# Mutating a nanobody against a Sarcina histidine phosphatase family protein

The target, a histidine phosphatase family protein from Sarcina: MKLYIIRHGNTYCNEKKLYCGREDVCLSEGGILNLRDLKEKFYYPLSEVYFTSGAKRANETLKILFNNVHFESIKDFWEYDFGDFELKSYEELRRNDKYIKWILDEDGRISCPNGESRIDFNNRVKERFIKFLNDLQERNVENVCLVTHGGVIVSILSEFLNEKNSSFYDLQPSCGQGYELEISFYEENVEVSIKNKIPMKR

The starting binder, a nanobody: EVQLQASGGGLVQAGGSLRLSCAASRSNQKFLAQGWYRQAPGKQRELVASITSMFFEEYPDSVKGRFAISRDNAENTVYLQMNSLKPEDTAVYYCNTLRGVEKTFWGQGTQVTVSS

Structure prediction before any mutation:
């Protein structure tokens, strides 16, 4: 099974470096133009079925990249819920004790106030991804596209990637970009390998 | 205790490139931000690039589009790719790691000299 996983295009939050997860913001004008430019200059492989997280920015990205294709939404692939940190910058938060404790938390048990912990986020993504792949395998789907968020892509790759030679920053793609993943099933396990970056040269 | 070692400085002609490296003594430590700063003779130390643990990057206008910060978690190293170098980029470059409000760790500096 091939999975094309794509990070949504730029929003004003990306441009202004604001935390944005649960907030349902649209693509910026610059984000829309950037996606159109990428689509014109490069190649996004076609799929049999299409999915998003259901967030406006993910839906808009899919519609721009793949035109009027039908797609389904999976809410468990929504970005990390930053709670009270939503729509705030690092500069606004860097002296906040709750923010510092959350960032420096090695166990991942500390939640953003009114938001998620890293453990809760990673578990919801992991559990839904396994179900997602099993459902698609039962349908005999060979090629699937998912437009989602940077944190979700990193969570999936950190959990399932078979090769561990990449640095952490290499896992999160730029907005509007992503990976062609090869999915393998064996002995109740899922293994993922990166085959290419998306979009591809024409 | 984090110890930082900056390297990769040197002499380069205007328009050239350099890549600075900053290796930390301990792997897998959480941090708020990591950054590159520079200090020219007679001037104050200024931010050149920063990256947060959530990968937010910041650059002053003087280097935006020319410099890029990156991090290799496997090697526990922060990099500064400097392109299209100008004589005014001549300075001692320092890296740091911020782990709290007043918990900043600095590396030794590395000299970058850009000739006309």
């Amino acid at each position: 099974m091939k999975l094309y996983i794509i990070r949504h295009g730029n929003t004003y939050c990306n441009e202004k470096k604001l935390y944005c997860g649960r907030e349902d913001v649209c693509l910026s004008e610059g984000g829309i133009l950037n996606l159109r430019d990428l689509k014109e200059k490069f190649y996004y492989p076609l799929s049999e079925v299409y999915f998003t997280s259901g967030a406006k920015r993910a839906n808009e990205t899919l519609k721009i990249l793949f035109n009027n294709v039908h797609f389904e939404s999976i809410k468990d692939f929504w970005e990390y819920d930053f709670g009270d940190f939503e729509l705030k910058s690092y500069e606004e938060l860097r002296r906040n004790d709750k923010y510092i404790k959350w960032i420096l938390d090695e166990d991942g048990r500390i939640s953003c106030p009114n938001g998620e912990s890293r453990i809760d986020f990673n578990n919801r993504v992991k559990e839904r991804f396994i179900k997602f792949l099993n459902d698609l395998q039962e349908r005999n789907v060979e090629n699937v596209c998912l437009v989602t968020h940077g944190g979700v892509i990193v969570s999936i790759l950190s959990e399932f990637l078979n090769e561990k030679n990449s640095s952490f920053y290499d896992l999160q793609p730029s907005c509007g970009q992503g990976y062609e993943l090869e999915i393998s099933f064996y002995e109740e396990n899922v293994e993922v390998s990166i085959k290419n970056k998306i979009p591809m040269k024409r | 205790e984090v110890q930082l070692q900056a390297s990769g400085g040197g002499l380069v002609q205007a328009g050239g490139s350099l890549r600075l490296s900053c290796a930390a003594s301990r792997s897998n430590q959480k941090f708020l931000a990591q950054g590159w700063y520079r200090q020219a003779p007679g001037k104050q130390r200024e931010l050149v690039a920063s990256i947060t643990s959530m990968f937010f990057e910041e650059y002053p206008d003087s280097v935006k589009g020319r410099f890029a910060i990156s991090r290799d978690n496997a090697e526990n190293t922060v990099y500064l790719q400097m392109n299209s170098l100008k004589p005014e980029d001549t300075a001692v470059y320092y890296c740091n790691t911020l782990r709290g409000v007043e918990k900043t760790f600095w590396g030794q500096g590395t000299q970058v000299t850009v000739s006309s």

The site combined target helices bearing Tyr90, Ile100, Ile103 and Leu104 with neighboring loops. The binder's CDR1 lay against target Ile100, Ile103, Leu104 and Glu106, its CDR2 against Lys17, Tyr19, Phe82, Tyr90, Phe168 and Tyr169, and its CDR3 against Arg95.

Every structure and binding effect described here was computed, not measured. Numbering is sequential along each chain, with no antibody scheme. Each mutant was made from the incumbent, the best binder so far, and its mutations were kept only if it ranked higher.

1. Phe31→Val/Ala33→Met/Phe55→Leu ranked far lower than the start and had no reliable pose. In CDR1, Phe31 had only grazed target Ile103 and Leu104, and Ala33 target Tyr90. CDR2's Phe55 had rested against target Phe168 and Tyr169, so losing its ring was one possible cause.

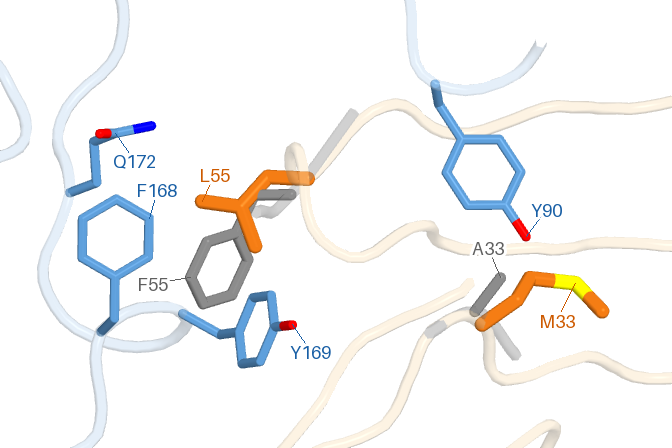
Phe55→Leu/Ala33→Met with target Tyr90, Phe168 and Tyr169, showing old side chains in gray, new ones in orange and target residues in blue. Throughout, dashed lines are the polar contacts of just the one model drawn; the text counts only contacts that most of the models share.

2. Lys30→Arg/Met54→Phe/Phe55→Gly also ranked far lower, with no dependable placement. Lys30 had lain against target Leu104 and Glu106, and Met54 against target Tyr19 and Phe82. Glycine removed the side chain at 55 and may have loosened CDR2, though it was not tested alone.

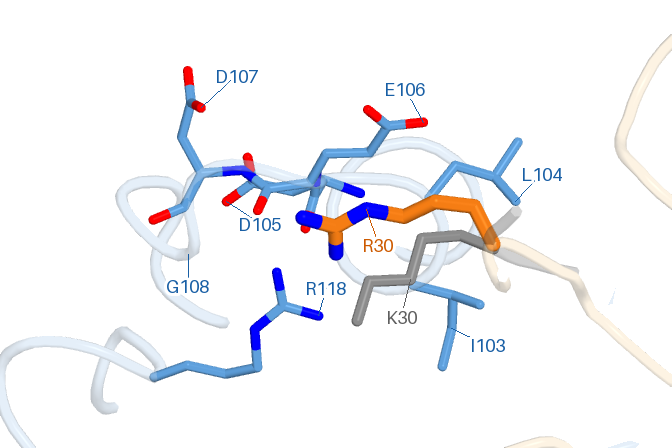
Lys30→Arg overlaid on the incumbent's pose, with target Leu104, Glu106 and Arg118.

3. Lys30→Ile/Phe31→Ala/Thr52→Ile ranked lower. Ile30 kept target Glu106 but lost Leu104, while Ala31 and Ile52 matched their predecessors' contacts. Binder Phe55 gained target Tyr19, but Met54 left target Tyr19 and Phe82, and Val101 left target Arg95. These scattered losses may have outweighed removing lysine's charge from beside target Arg118.

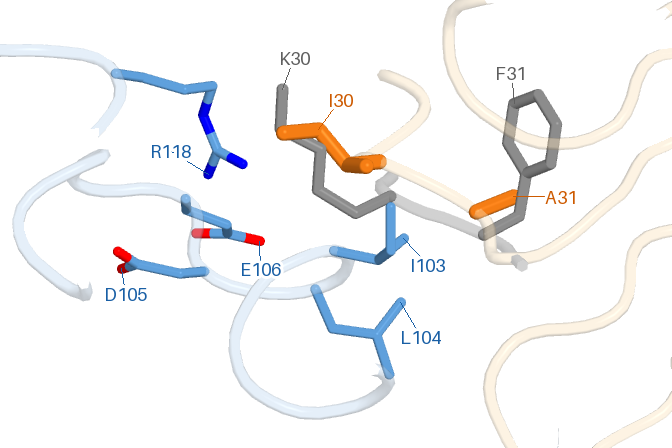
Lys30→Ile/Phe31→Ala with target Ile103, Leu104 and Glu106.

4. Leu32→Tyr/Ser53→Asn/Leu98→Lys ranked far below the incumbent, and its position on the target was uncertain. Ser53 had merely brushed target Ile103, and CDR3's Leu98 target Tyr90. Leu32 had fitted against target Ile100 and Ile103, where a bulkier, more polar tyrosine may have been awkward.

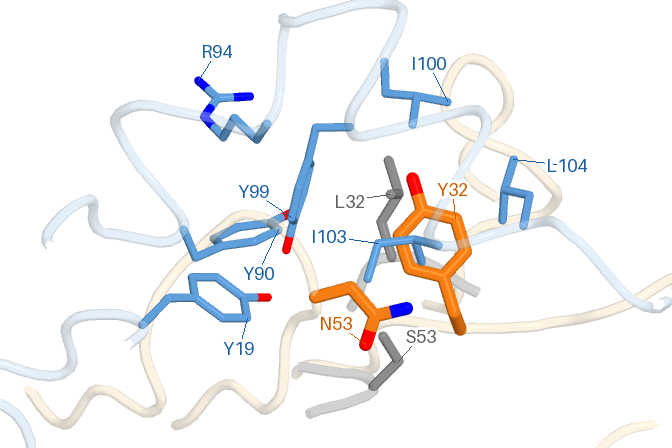
Leu32→Tyr/Ser53→Asn overlaid on the incumbent's pose, with target Tyr90, Ile100 and Ile103.

5. Lys30→Arg/Phe31→Glu/Leu32→Val ranked much lower and yielded no trustworthy complex. Arginine preserved the charge at 30, but glutamate added one where Phe31 had skirted hydrophobic target Ile103 and Leu104. Valine also shortened the side chain that had reached target Ile100 and Ile103. Either could have hurt.

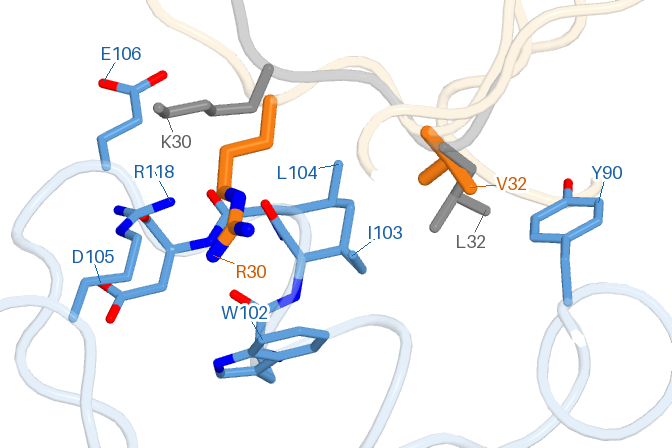
Lys30→Arg/Leu32→Val overlaid on the incumbent's pose, with target Ile103, Leu104 and Glu106.

6. Phe56→Arg/Leu98→Phe ranked far lower, again without a credible pose. CDR2's Phe56 had leaned on target Lys17 and Tyr19, so arginine plausibly traded ring packing for repulsion from the lysine. The added bulk at 98, near target Tyr90, may also have contributed.

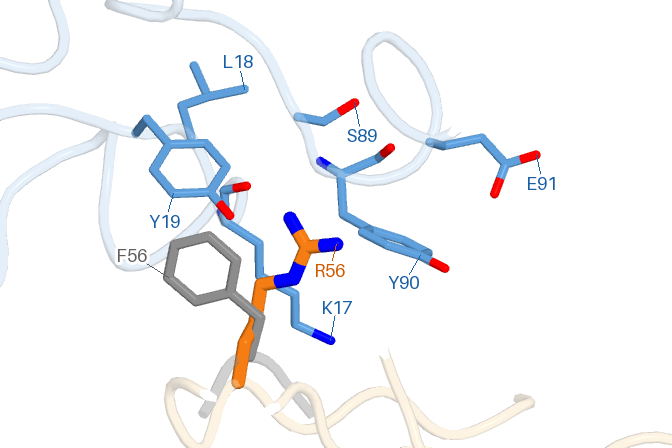
Phe56→Arg overlaid on the incumbent's pose, with target Lys17 and Tyr19.

7. Met54→Phe/Phe55→Tyr ranked higher and became the incumbent. Phe54 kept target Tyr19 and Phe82 and added Trp102 and Ile103, whereas Tyr55 touched target Phe168 and Tyr169 more lightly than Phe55 had. A ring at 54 seemed to suit its aromatic surroundings, although the two mutations were not separated.

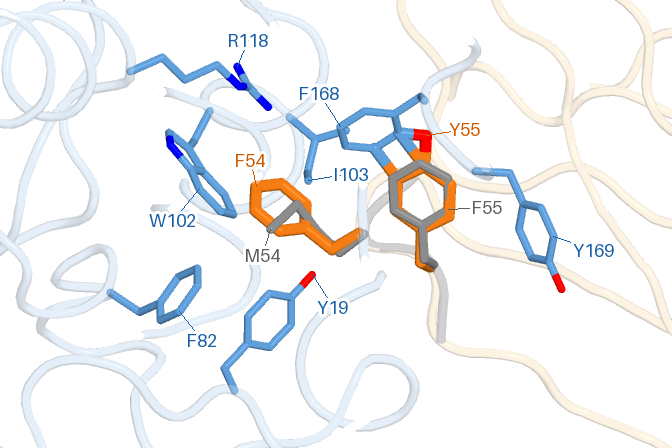
Met54→Phe/Phe55→Tyr with target Tyr19, Phe82, Trp102, Ile103, Phe168 and Tyr169.

8. Leu32→Phe/Phe54→Leu/Tyr55→Phe ranked far lower and could not be placed with confidence. Position 55 merely regained its starting residue. Likelier causes were crowding target Ile100 and Ile103 with a ring at 32, or removing the ring at 54 from among target Tyr19, Phe82 and Trp102.

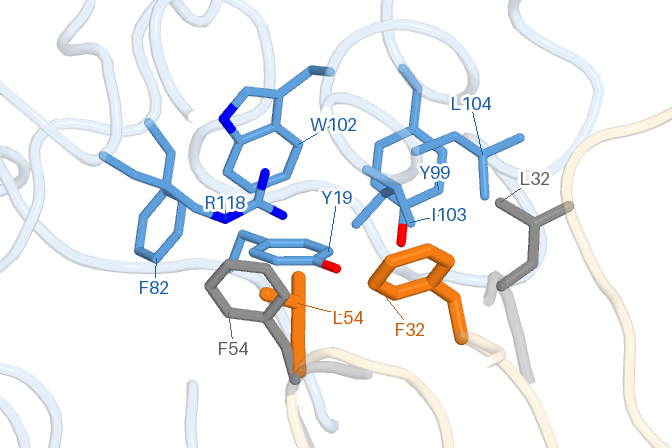
Leu32→Phe/Phe54→Leu overlaid on the incumbent's pose, with target Tyr19, Phe82, Trp102 and Ile103.

9. Ala33→Glu ranked higher and was carried forward. Alanine had scarcely reached target Tyr90, but glutamate lay against it and formed a hydrogen bond, a natural pairing of carboxylate and tyrosine. Binder Tyr55 also gained target Gln172, Phe56 gained target Leu18, and framework Arg71 made a backbone hydrogen bond with target Asp170. This one mutation apparently helped seat the wider interface.

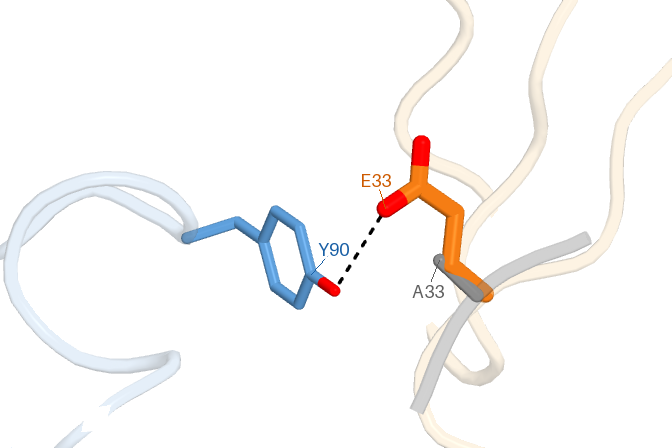
Ala33→Glu with target Tyr90.

10. Lys30→Tyr/Phe31→Trp/Tyr55→Lys ranked far lower. Tyr30 kept lysine's packing and bonded to the backbone of target Glu106, Trp31 remained peripheral, and Lys55 exchanged packing on target Gln172 for a salt bridge with Asp170. However, the binder shifted, losing all that Glu33's hydrogen bond, Phe56's contact with target Leu18 and Arg71's backbone bond had added. The new bonds apparently could not compensate.

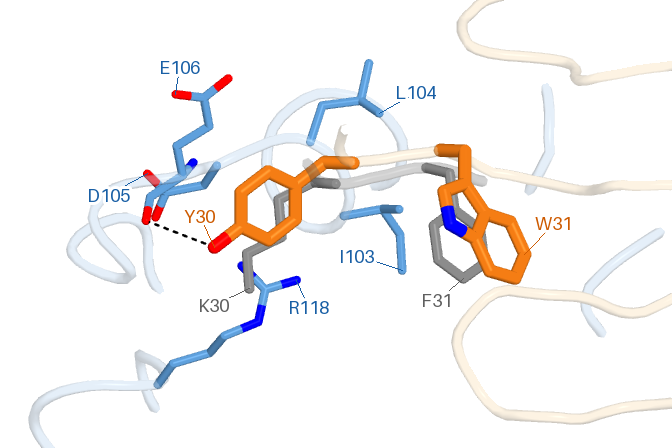
Lys30→Tyr/Phe31→Trp with target Ile103, Leu104 and Glu106.

11. Glu33→Leu alone ranked far lower, leaving no convincing pose. Leucine could not replace the hydrogen bond to target Tyr90. Since alanine had been tolerated, nonpolar bulk at this position was probably a liability as well.

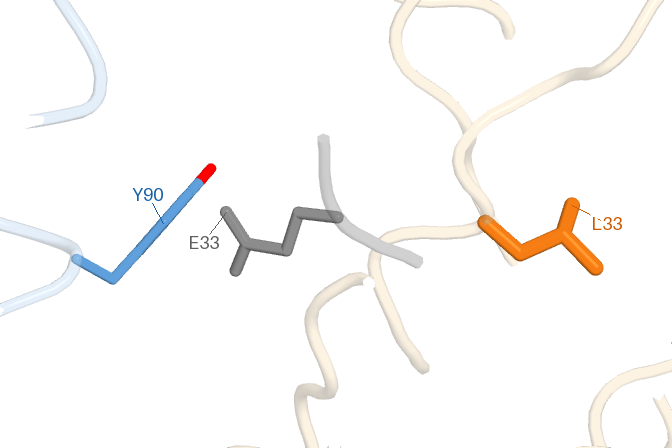
Glu33→Leu overlaid on the incumbent's pose, with target Tyr90.

12. Leu32→Gly/Phe54→Trp ranked much lower, and no pose was well supported. Leu32 by now touched target Tyr90, Tyr99, Ile100 and Ile103, packing that glycine could not supply. Tryptophan may also have been too large for Phe54's place beside target Tyr19 and Phe82.

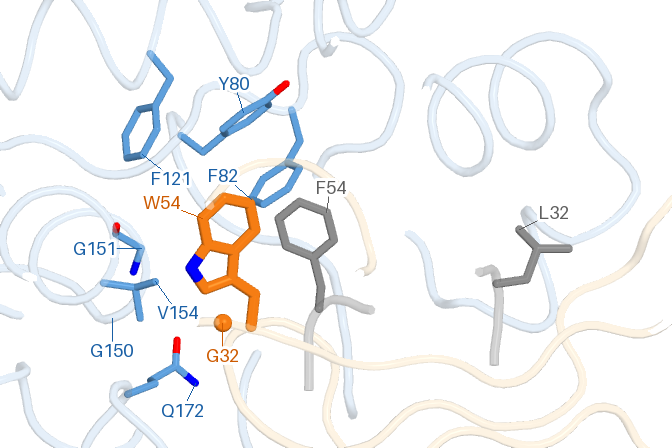
Phe54→Trp/Leu32→Gly with target Tyr80, Phe82, Phe121, Val154 and Gln172.

13. Phe31→Met/Ser53→Arg/Phe56→Asp ranked far lower, with its binding mode unresolved. Phe31 had been marginal, but Ser53 had sat against target Ile103, perhaps with little room for arginine. Phe56 had covered target Lys17, Leu18 and Tyr19. Both charges had now been tried there in lower-ranking mutants, suggesting that the ring mattered.

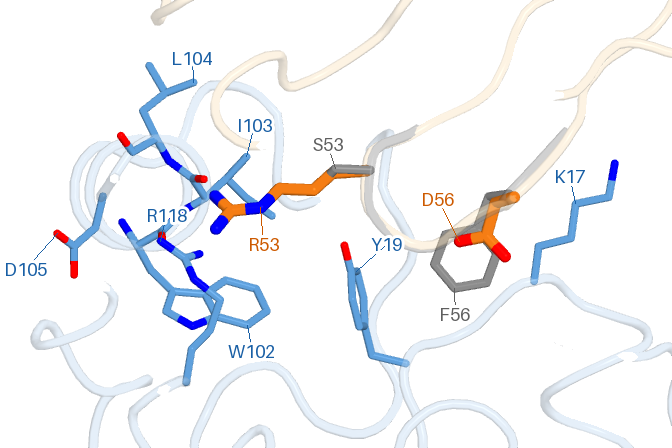
Phe56→Asp/Ser53→Arg overlaid on the incumbent's pose, with target Lys17, Tyr19 and Ile103.

14. Glu58→Pro ranked far below the incumbent and gave no reliable complex. CDR2's Glu58 had both lain against target Lys17 and formed a salt bridge with it. Proline removed the charge and may have distorted the adjacent backbone at 57, which also bonded to that lysine.

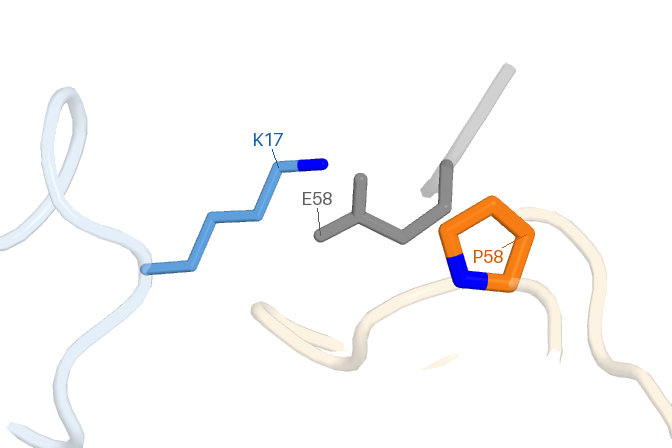
Glu58→Pro with target Lys17.

15. Thr52→Asn ranked lower. Asparagine still met target Tyr90, but binder Phe54 lost target Ile103, Tyr55 lost Gln172 and Phe56 lost Leu18. Binder Glu33 also came close to the like-charged target Glu91. Given mutant 3, compact threonine may have positioned CDR2 better than either larger replacement.

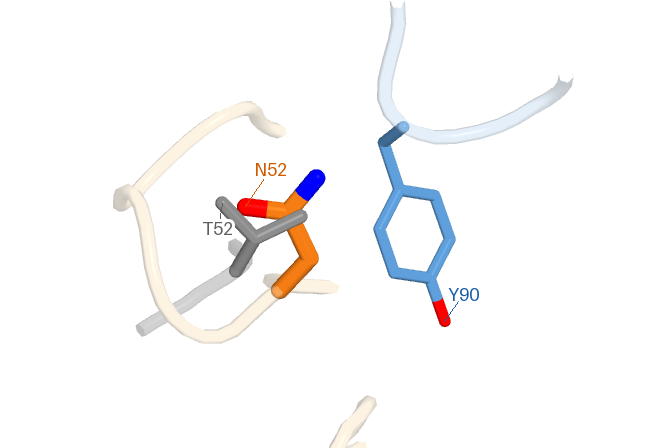
Thr52→Asn with target Tyr90.

16. Lys30→Arg/Ser53→Asp/Glu57→Lys ranked higher and replaced the incumbent. Arg30 kept target Leu104 and Glu106, hydrogen-bonded to the Ile103 backbone and lay against Arg118 despite their shared charge. Asp53, like serine, touched target Ile103. Lys57 retained the backbone bond to target Lys17 and added a salt bridge with Asp170. The gains at 30 and 57 plausibly outweighed losing Phe54's contact with target Ile103 and Arg71's backbone-to-backbone bond, though no mutation was isolated.

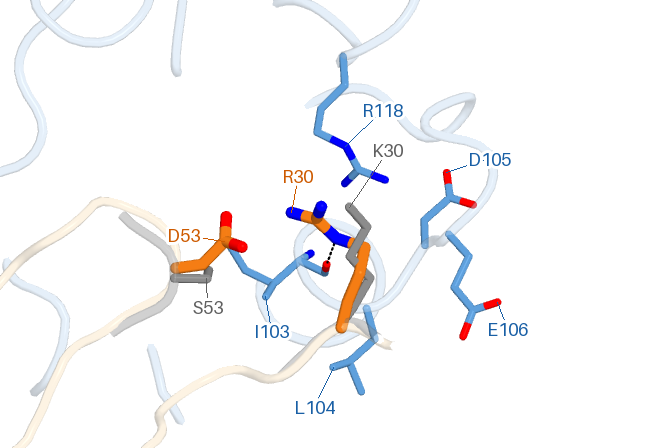
Lys30→Arg/Ser53→Asp with target Ile103, Leu104, Glu106 and Arg118.

17. Lys57→Tyr/Glu58→Leu ranked lower. Tyr57 kept the backbone bond but offered target Asp170 only a hydrogen bond, and Leu58 hardly reached target Lys17. Losing these salt bridges probably mattered. Binder Arg26 also lost its bridge to target Glu106, and Leu32 left target Tyr90, although Phe54 regained target Ile103 and framework Asp72 met target Tyr169.

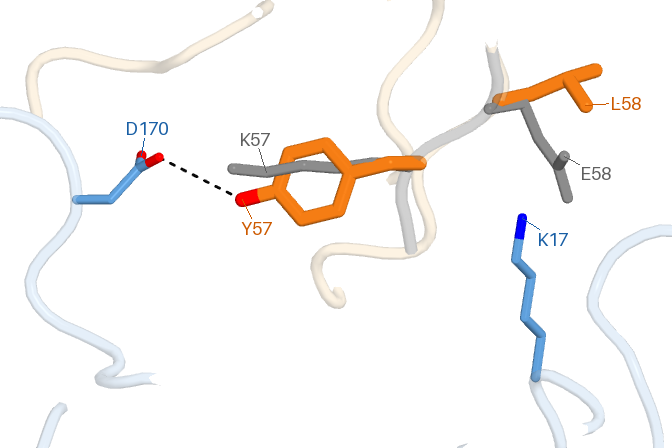
Lys57→Tyr/Glu58→Leu with target Lys17 and Asp170.

18. Gln29→Asn/Glu33→Phe ranked far lower and lacked a dependable pose. CDR1's Gln29 had only skimmed target Glu106. Phenylalanine at 33 was the likelier cause, since it was bulky and could not hydrogen-bond to target Tyr90, echoing mutant 11.

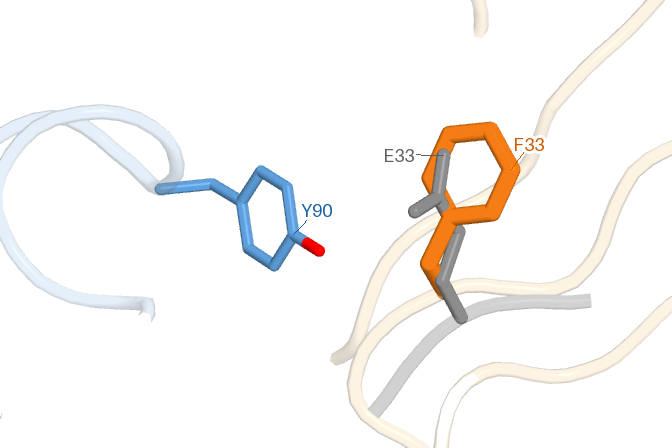
Glu33→Phe with target Tyr90.

Mutant 16 was the best overall, ranking far higher than the start, with a confidently predicted interface. It carried Lys30→Arg/Ala33→Glu/Ser53→Asp/Met54→Phe/Phe55→Tyr/Glu57→Lys.

Its sequence: EVQLQASGGGLVQAGGSLRLSCAASRSNQRFLEQGWYRQAPGKQRELVASITDFYFKEYPDSVKGRFAISRDNAENTVYLQMNSLKPEDTAVYYCNTLRGVEKTFWGQGTQVTVSS

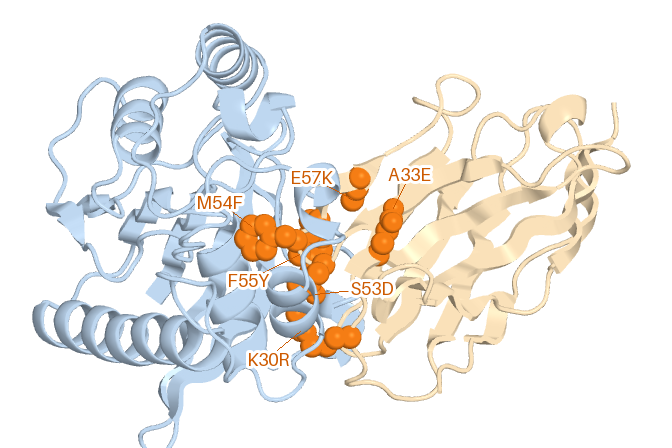
The final complex, with the target in pale blue, the binder in pale orange and side chains differing from the start as orange spheres.

The predictions favored a binder whose CDR1 and CDR2 combined hydrophobic packing with well-placed polar groups. In CDR1, that meant leucine at 32 against the target's Tyr99, Ile100, Ile103 and Leu104, glutamate at 33 bonding to its Tyr90, and arginine at 30 reaching its Ile103 backbone. In CDR2, it meant threonine at 52 beside target Tyr90 and rings at 54 to 56: Phe54 on target Tyr19 and Phe82, Tyr55 on Asp170 and Gln172, and Phe56 on Lys17 and Tyr19. Binder Lys57 and Glu58 supplied charges complementary to target Asp170 and Lys17, respectively.

Single mutants gave the firmest evidence, favoring Glu33 and arguing against Leu33, Asn52 and Pro58. With less certainty, because other mutations came alongside, the predictions also disfavored resizing Leu32, replacing Phe31, removing the CDR2 rings and giving up the salt bridges at 57 and 58.